Paired swaps in an antibody Fv against a bacterial HTH domain-containing protein

The surface this binder covers is a nonpolar helical face edged by charged residues, with a strand and several loops beside it. It belongs to an HTH domain-containing protein from Lactobacillaceae, and the binder is an antibody Fv, one heavy and one light variable domain. Structures and outcomes alike are computed here, and no laboratory measurement stands behind them.

Target sequence: MKNRSTQEKVLLELLTNLDTWVSGDYLARKFQVSRETIWKAINNLKNKRDYPIASRKKRGYMLHTAPY
Starting binder, heavy then light: VH: QVQLVQSGAEVKKPGSSVKVSCKASGGTSRVHLDGWVRQAPGQGLEWVGSVIPKIDITNYARKFQGRVTITADKSSNIAYMELTSLRFEDTAVYYCARMKIVNKGNGGDGSYFGLDVWGQGTTVTVSS VL: QSALTQPPSASGSPGQSVTISCTGTYNDVVDLDYISWYQQHAGKVPKLMIFEVSKRPSGVPDRFSGSKSGNTASLTVSGLQAEDEADYYCSSFDFMQLLMVFGGGTKLTVL

Predicted starting complex, target first:
């Protein structure tokens, strides 16, 4: 039985908070992983799967609605 | 309360293309996935592919890769599935269906349903 | 050849319980924690009956229940009624790939 990956947990969290900043500290605490693990998950989603995720120092991450 | 209404039946020749539309009404601002499922006569359900319209991310079942394009027009709430290079085996009813992506209450994890809303289906017949 | 295997048919008499199985063919391909079940009456569109193994959408009677054990998910229909006669499909959804797999379907006959 496969465990749900940190990437999937992060993606679902951002999707349910679309257009809203979500802090890396919050994600790390919620999923009981390091901030570095969250950063790696975000990088994979952004760079390898092309999810429209913004990153801002001190704000965290935001999955945003496609333009229109 | 969301309803999905699909375009009408199509009769096509082998080698041609079909584009099926799926209009959502009574929609909400919640994020969702629009999936496409087909069913050949007397056969089971088969996944074609999907789009998450709000973020414009798609993926297609391997069997259809290269022949299918799924798009969504957020301003009109219409999703489309286009299948090209039609073969006799593509004769089927094509359904659009929707999956809600939700947050469990009390700060719970993000999650998703199954395909909880279905269009009425569009019969595509490929015949010489 | 689906990654999810269902028996082609099942039957029971009114008032009985019937269980339909859905077995993963490859352990590392299908996530049984996200099994859903769909009911389809002849000539009608499919209807979601169970998601996430055992959860019922609003409006689905509690005589429909889902479970899993090992590499097999099960749909149990208790208090069988004539209207339960339909085709039943299990499915698994891989959210990271946005891909769904359906079982081959089980025709449930009410005797």
């Amino acid at each position: 039985m496969k465990n749900r990956s940190t990437q999937e947990k992060v993606l679902l969290e951002l999707l349910t908070n679309l257009d809203t900043w979500v802090s890396g500290d919050y994600l790390a605490r919620k999923f009981q992983v390091s901030r570095e693990t969250i950063w790696k998950a975000i990088n994979n989603l952004k760079n390898k799967r092309d999810y429209p995720i913004a990153s801002r120092k001190k704000r965290g991450y935001m999955l945003h609605t496609a333009p229109y | 309360q969301v309803q999905l209404v699909q375009s009408g039946a199509e009769v096509k020749k082998p080698g041609s293309s079909v584009k099926v539309s799926c209009k959502a009404s009574g929609g909400t601002s919640r994020v969702h996935l629009d999936g496409w499922v087909r069913q050949a006569p007397g056969q089971g359900l088969e996944w074609v592919g999907s789009v998450i319209p709000k973020i414009d991310i798609t993926n297609y079942a391997r069997k259809f890769q290269g022949r299918v394009t799924i798009t969504a027009d957020k301003s009109s709430n219409i999703a489309y599935m286009e299948l090209t290079s039609l073969r006799f085996e593509d004769t089927a009813v094509y359904y659009c269906a929707r999956m809600k992506i939700v947050n469990k209450g009390n700060g719970g994890d993000g999650s998703y349903f199954g395909l909880d809303v279905w269009g009425q289906g569009t019969t595509v017949t490929v015949s010489s | 050849q689906s990654a999810l295997t269902q028996p082609p048919s099942a039957s029971g008499s009114p008032g009985q319980s019937v269980t339909i199985s859905c077995t993963g063919t490859y352990n590392d391909v299908v996530d049984l924690d996200y099994i859903s079940w769909y009911q389809q009456h002849a000539g009608k569109v499919p209807k979601l009956m169970i998601f996430e193994v055992s959860k019922r959408p609003s409006g689905v009677p509690d005589r429909f229940s889902g479970s899993k054990s090992g590499n097999t998910a099960s749909l149990t229909v208790s208090g069988l009624q004539a209207e339960d006669e339909a085709d039943y499909y299990c499915s698994s959804f891989d959210f990271m790939q946005l891909l769904m797999v359906f079982g081959g379907g089980t025709k449930l006959t009410v005797l």

Residues are counted straight along each chain, not by an antibody numbering scheme. At the start, heavy V31, I52 and I55 all pack on target L15, and I55 also reaches target Y51, P52 and L63. Light F95 covers target E8, L11, L12 and L15, while heavy Y112 rests on L12. Around this core, light M96 lies over target Q7, E8, L45 and R49, light Y34 hydrogen-bonds to R4, and the backbones of heavy G107 and G108 bond to K30. Each design below changes two residues of the best design so far.

The first design carries heavy D109→T in CDR-H3 and light M96→Q in CDR-L3. Here the pair is predicted to lower binding, and neither swap is kept. M96 packs on target Q7, E8, L45 and R49; Q96 holds only Q7 and adds a hydrogen bond to S5. Heavy T109 packs on target F31, which D109 hardly met. Losing the broad nonpolar contact of methionine is a likely reason, though the two swaps are not separated.

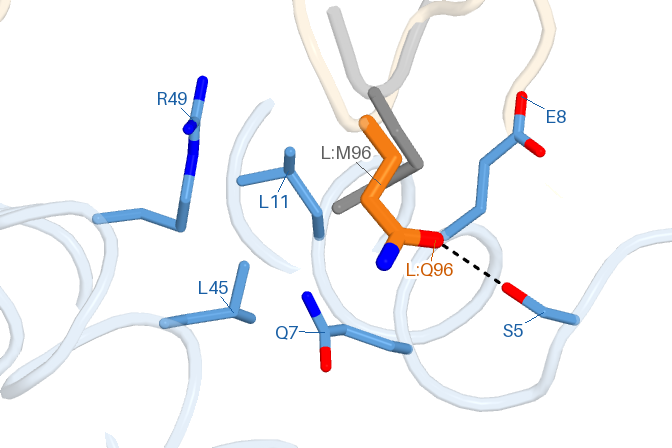
Light M96→Q near target Q7, E8, L45 and R49, with the old side chain gray, the new one orange and the target blue. Only one of the repeated predictions is pictured each time, with dashes for its possible hydrogen bonds; the discussion ignores those that don't recur across predictions.

Two neighbors in CDR-H3 change next, heavy G108→K and heavy D109→V. Outcome: binder likely looser than the best design so far, which stays as it was. K108 keeps the backbone hydrogen bond to target K30, and V109 packs on K9 and F31. The listed contacts therefore look no poorer. Charge may matter instead, since the pair removes an acid and adds a lysine close to the basic K30.

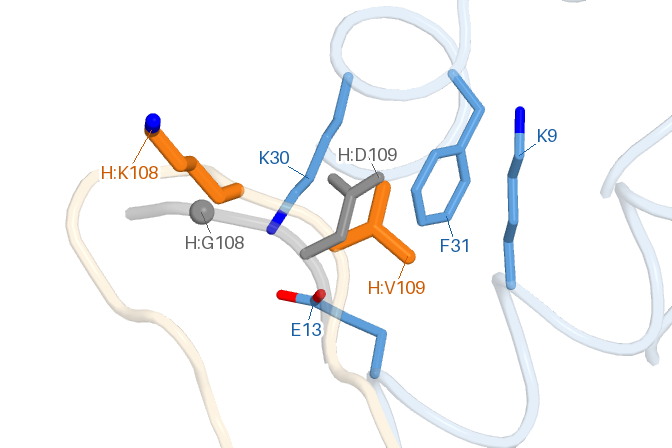
Heavy G108→K and D109→V beside target K9, K30 and F31.

The next design pairs light F95→R with light L98→F, both in CDR-L3. In this model the swaps render the binder less sticky toward the target, and they are dropped. R95 forms a salt bridge with target E8 but leaves L11, L12 and L15, all of which F95 covered. F98 gains packing on L11 and Y51, while heavy I52 loses L15. The salt bridge probably does not repay the lost nonpolar contact.

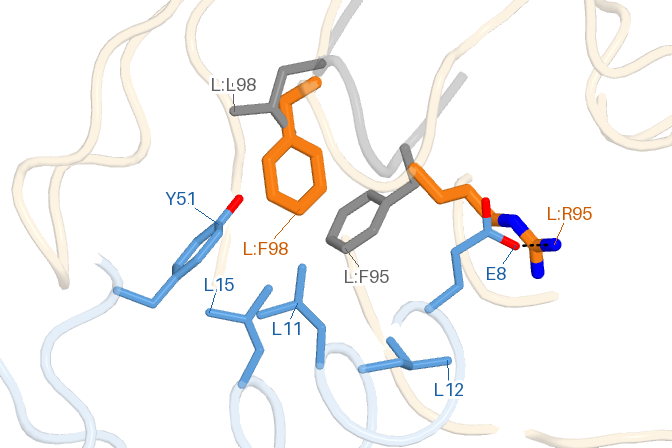
Light F95→R and L98→F near target E8, L11, L12, L15 and Y51.

Heavy I55→V in CDR-H2 is now joined by heavy G110→P in CDR-H3. Against the best design so far, this one is predicted to rank higher for binding, and both swaps carry forward. V55 keeps every contact of I55: target L15, Y51, P52 and L63. P110 packs on L12 and E13 and makes a backbone hydrogen bond to R4, where G110 barely touched them. These added CDR-H3 contacts plausibly help, but V55 may share the credit.

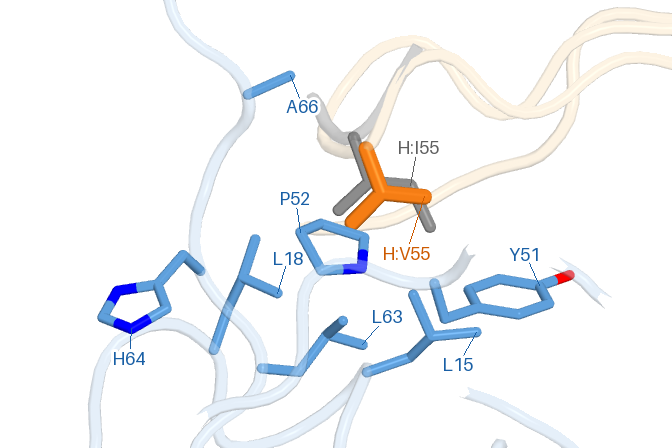
Heavy I55→V among target L15, Y51, P52 and L63.

Position 55 changes again with heavy V55→F, together with heavy G108→V. Predicted binding to the target is badly impaired, and the best design so far stands. F55 touches everything V55 did, plus target L18. Yet the whole pose shifts: heavy V31 loses L15, and heavy K54 loses both L18 and its backbone pairing with A66. V108 finds no lasting contact. The bulk of phenylalanine may force the shift, though V108 cannot be ruled out.

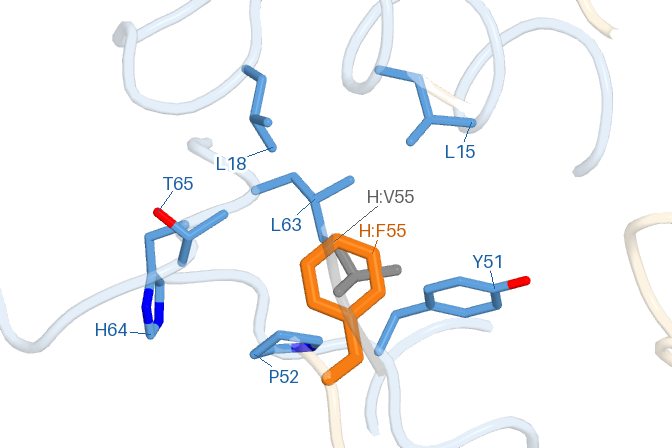
Heavy V55→F near target L15, L18, Y51, P52 and L63.

In the light chain, D33→N in CDR-L1 accompanies Q97→D in CDR-L3. Here the swaps are predicted to keep binding steady, so neither is adopted. D97 gains a salt bridge with target R49, which Q97 only grazed. N33 has little of the packing on target N3 that D33 had. A small gain and a small loss may cancel.

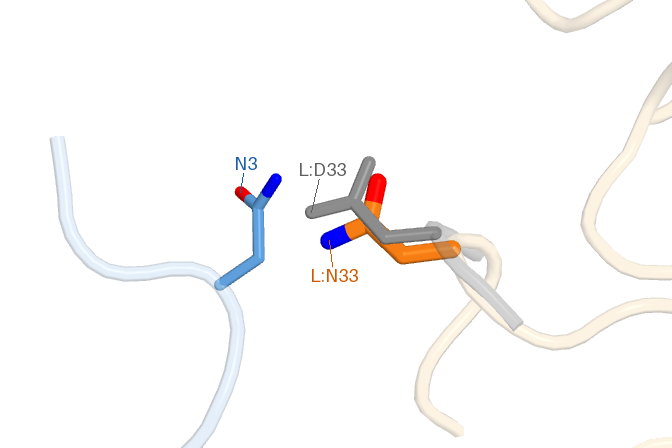
Light D33→N facing target N3.

Heavy I57→F in CDR-H2 is tried with light Y34→N in CDR-L1. Outcome: binder likely on par with the best design so far, which is left unchanged. F57 moves from target D50 and Y51 onto L15, Y51, P52 and L63. Heavy V55 gives up the last three of those and turns to L18. N34 loses both the packing and the hydrogen bond that Y34 made with R4. The larger ring at 57 seems to take over contacts V55 surrenders, which would leave little net change.

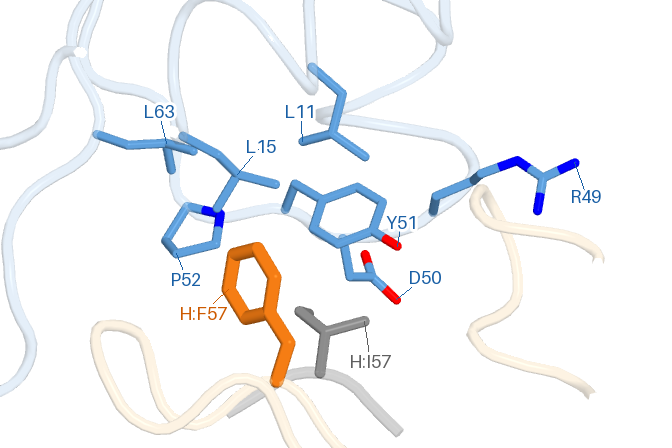
Heavy I57→F near target L15, D50, Y51, P52 and L63.

The light chain then takes D31→S in CDR-L1 and F95→S in CDR-L3. In this model they render the binder less sticky toward the target, and both are set aside. S95 hydrogen-bonds to target E8 and packs on it, but no longer reaches L11, L12 or L15. S31 makes no steady contact, and heavy Y112 loses its own hydrogen bond to E8. Serine is probably too small and polar to replace phenylalanine over the leucines.

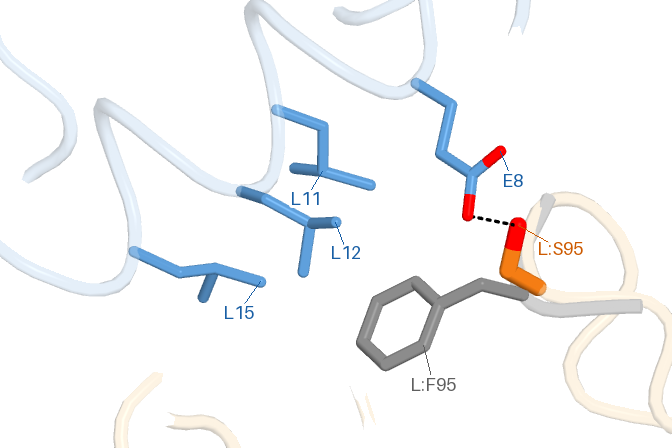
Light F95→S beside target E8, L11, L12 and L15.

Heavy I52→V and heavy Y112→F each trim a side chain slightly. Against the best design so far, the pair is predicted to rank far lower for binding, and it is not kept. The model settles on no trustworthy placement, so the new contacts cannot be read. Before the change, I52 packed on target L15, while Y112 packed on L12 and hydrogen-bonded to E8. Phenylalanine lacks tyrosine's hydroxyl, so losing that bond is one possible cause; V52 is another.

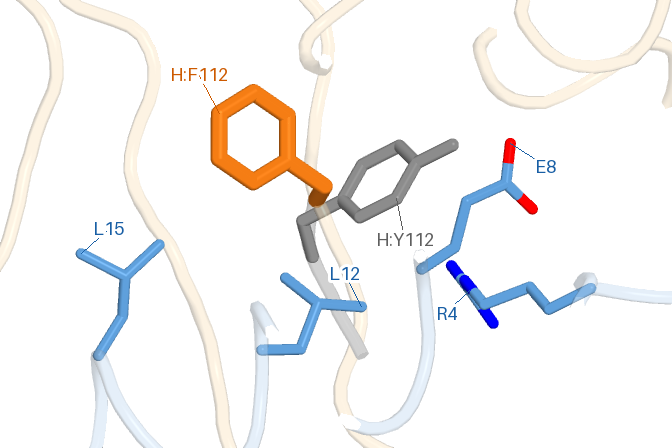
Heavy Y112→F near target E8 and L12.

Two CDR-H3 positions change together, heavy N103→G and heavy G108→D. Binding to the target is predicted to be preserved, but not improved, so the swaps are left out. N103 had packed on target T16 and hydrogen-bonded to it; G103 scarcely touches it. D108 makes no steady contact. The T16 contact from N103 may therefore matter little, unless D108 offsets its loss.

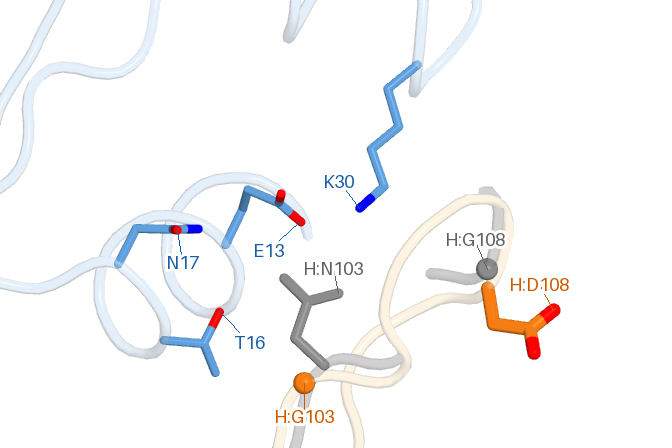
Heavy N103→G and G108→D near target T16 and K30.

Heavy I101→Y and heavy Y112→N come next, again in CDR-H3. Here the pair is predicted to lower binding sharply, and neither is retained. N112 loses the packing on target L12 and the hydrogen bond to E8. Y101 does pack on L12, but heavy N103 loses T16 and heavy P110 loses its backbone bond to R4. Asparagine has no aromatic ring with which to cover L12, a likely weakness here.

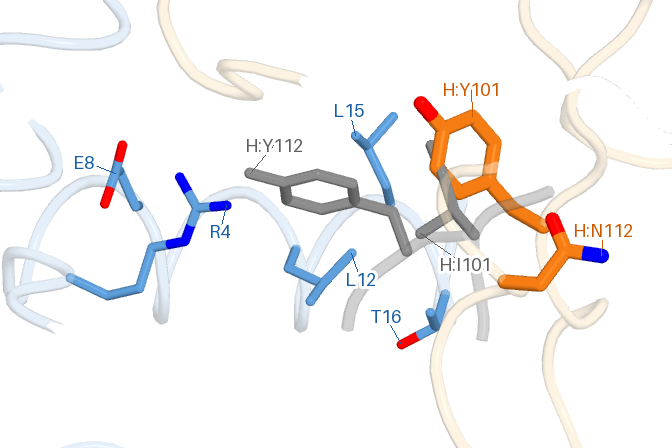
Heavy I101→Y and Y112→N around target E8, L12, L15 and T16.

Light F95→Y is combined with light Q97→R. Outcome: binder likely far looser than the best design so far, which is unchanged. Y95 keeps packing on target E8 and L12 and gains a hydrogen bond to R4, but loses L11 and L15. R97 sits close to target R49. Repulsion between those like charges is a plausible cost, though Y95's share is unknown.

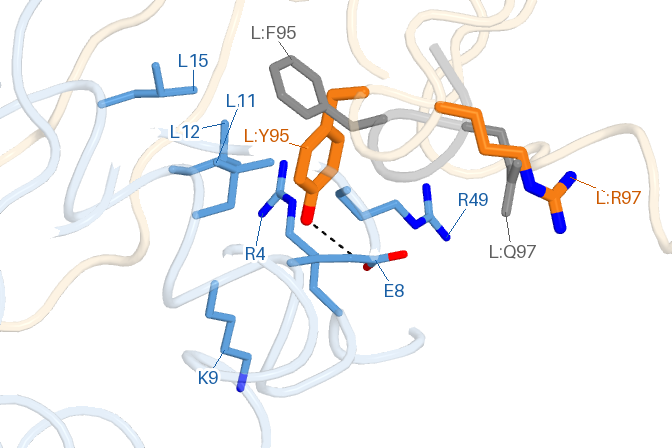
Light F95→Y and Q97→R near target R4, E8, L12 and R49.

Heavy P110→S now meets light Y34→N, the latter seen earlier beside a different partner. In this model the two render the binder stickier toward the target, and both carry forward. S110 gives up target E13 and the backbone bond to R4, but keeps L12 and both packs on and hydrogen-bonds to T16. Heavy S111 picks up a hydrogen bond to R4. N34 packs on K2, and light D31 forms a salt bridge with K2. A small polar residue at 110 seems to suit T16, though the gain belongs to the pair.

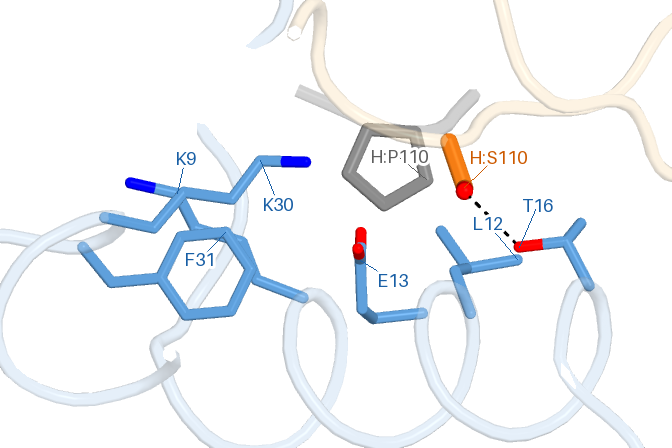
Heavy P110→S near target L12, E13 and T16.

Aromatic hydroxyls enter both chains with heavy V31→Y in CDR-H1 and light F95→Y. Against the best design so far, this design is predicted to rank far lower for binding, and it is discarded. Y31 packs on target L15, L18 and L63, but the binder adopts a different pose. Y95 leaves E8 and the leucines for T16, with hydrogen bonds to E13 and K30. The larger, more polar side chains may not fit the earlier arrangement; which one disturbs it is unclear.

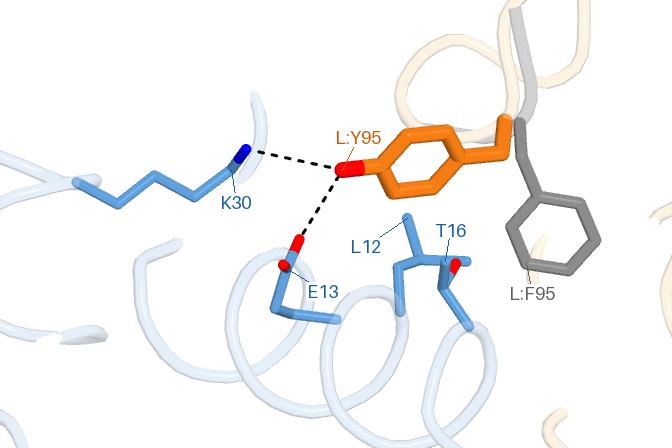
Light F95→Y near target L12, E13, T16 and K30, with the earlier binder laid onto the new pose.

Heavy S110→F is tried with light D33→L. Predicted binding to the target is impaired, and S110 and D33 remain. F110 packs on target K9, L12 and E13 and regains a backbone bond to R4, but leaves T16. Heavy G108 loses its backbone bond to K30, and heavy S111 loses R4. L33 packs on K2. Phenylalanine's size may disturb its CDR-H3 neighbors.

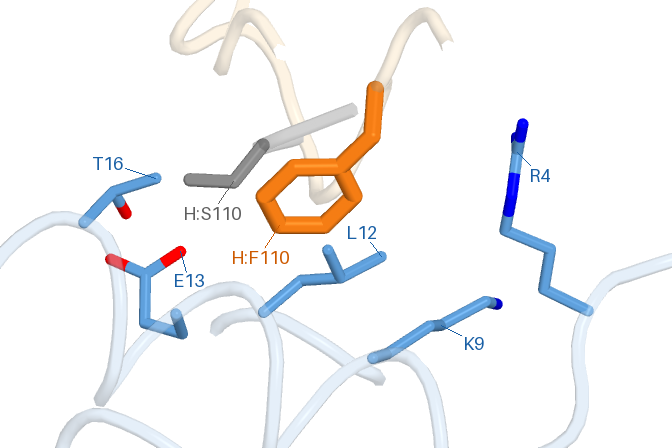
Heavy S110→F near target R4, K9, L12, E13 and T16.

Heavy V55→L accompanies light N34→A. Here the pair is predicted to lower binding strongly, and it goes no further. L55 keeps target Y51 and L63 but loses L15 and P52. Heavy I52 also loses L15, and heavy K54 loses its backbone pairing with A66. A34 no longer touches K2. Leucine's different shape may fit this pocket poorly, even though it is just as nonpolar.

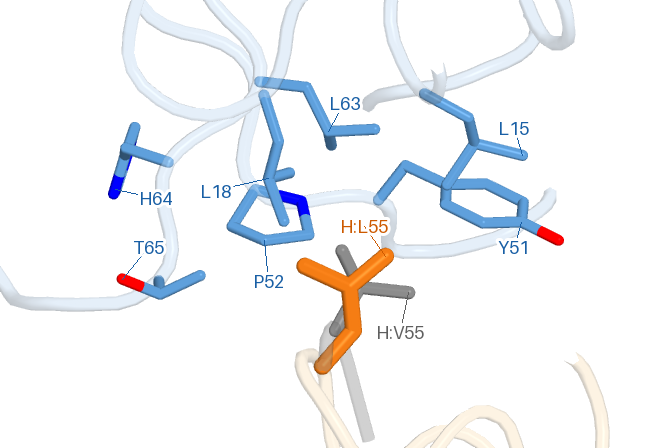
Heavy V55→L near target L15, Y51, P52 and L63.

Heavy D56→I in CDR-H2 and heavy G108→Y in CDR-H3 follow. Outcome: binder likely looser than the best design so far, which holds. I56 gains packing on target A66. Y108 loses the backbone hydrogen bond to K30 and only brushes M1. Tyrosine's bulk may keep the loop from its former position.

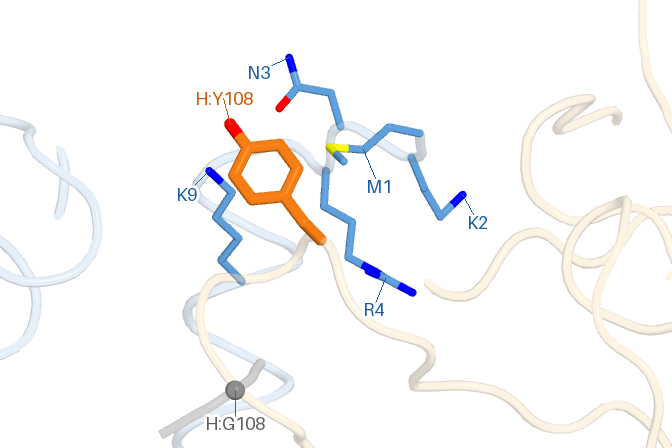
Heavy G108→Y near target M1, K2, N3, R4 and K9, with the earlier binder laid onto the new pose.

Light D31→A and light N34→V remove polar groups from CDR-L1. In this model they render the binder no more or less sticky toward the target, so D31 and N34 stay. A31 loses the salt bridge with target K2, and V34 loses its packing there; light E52 drops its contact with K2 too. Those K2 contacts probably contribute little.

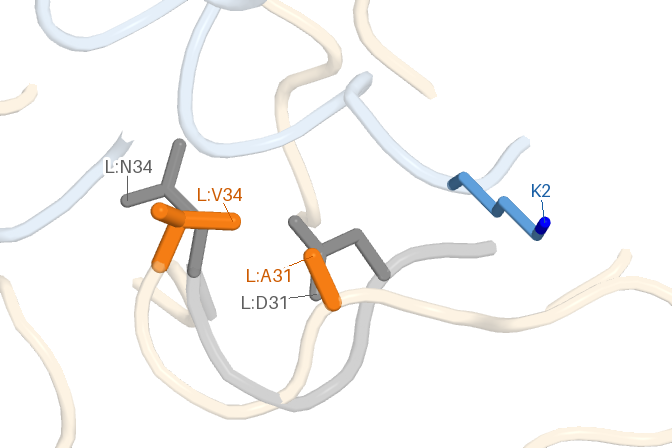
Light D31→A and N34→V near target K2.

The overall best is therefore the design with V55 and S110 in the heavy chain and N34 in the light chain. It is predicted to bind far better than the start.

Final binder, heavy then light: VH: QVQLVQSGAEVKKPGSSVKVSCKASGGTSRVHLDGWVRQAPGQGLEWVGSVIPKVDITNYARKFQGRVTITADKSSNIAYMELTSLRFEDTAVYYCARMKIVNKGNGGDSSYFGLDVWGQGTTVTVSS VL: QSALTQPPSASGSPGQSVTISCTGTYNDVVDLDNISWYQQHAGKVPKLMIFEVSKRPSGVPDRFSGSKSGNTASLTVSGLQAEDEADYYCSSFDFMQLLMVFGGGTKLTVL

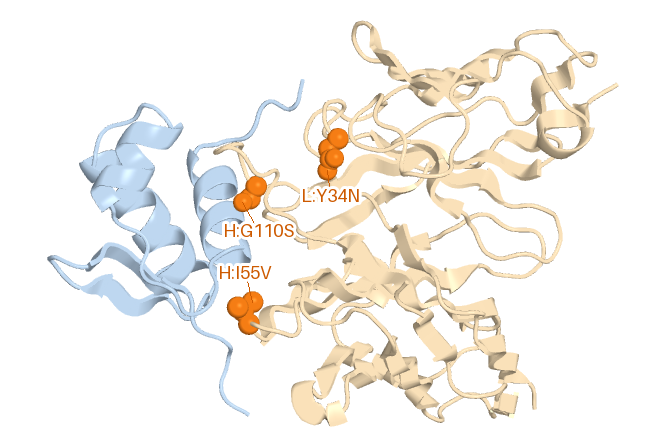
The whole final complex, target pale blue and binder pale orange, with the side chains that differ from the start as orange spheres.

What this target wants, as the predictions favor it, is a snug nonpolar core over L11, L12 and L15. Light F95 should stay phenylalanine: arginine, serine and tyrosine all accompany losses. Heavy 55 favors compact valine; phenylalanine and leucine both come with large drops. Heavy Y112 appears to need its ring and hydroxyl, over L12 and beside E8. All these cases involve paired swaps, so the warnings are strong hints, not isolated effects.

Around that core, heavy 110 favors a small polar serine near T16 over phenylalanine. Heavy G108, near K30, is best left small: lysine, valine and tyrosine all appear in weaker designs, although aspartate is tolerated in one pair. Light M96 looks better than glutamine. Near R49, light Q97 can become aspartate without a predicted loss, while arginine is best avoided. Heavy I57 and N103 and light D31 and N34 seem more forgiving, so the core deserves protection first.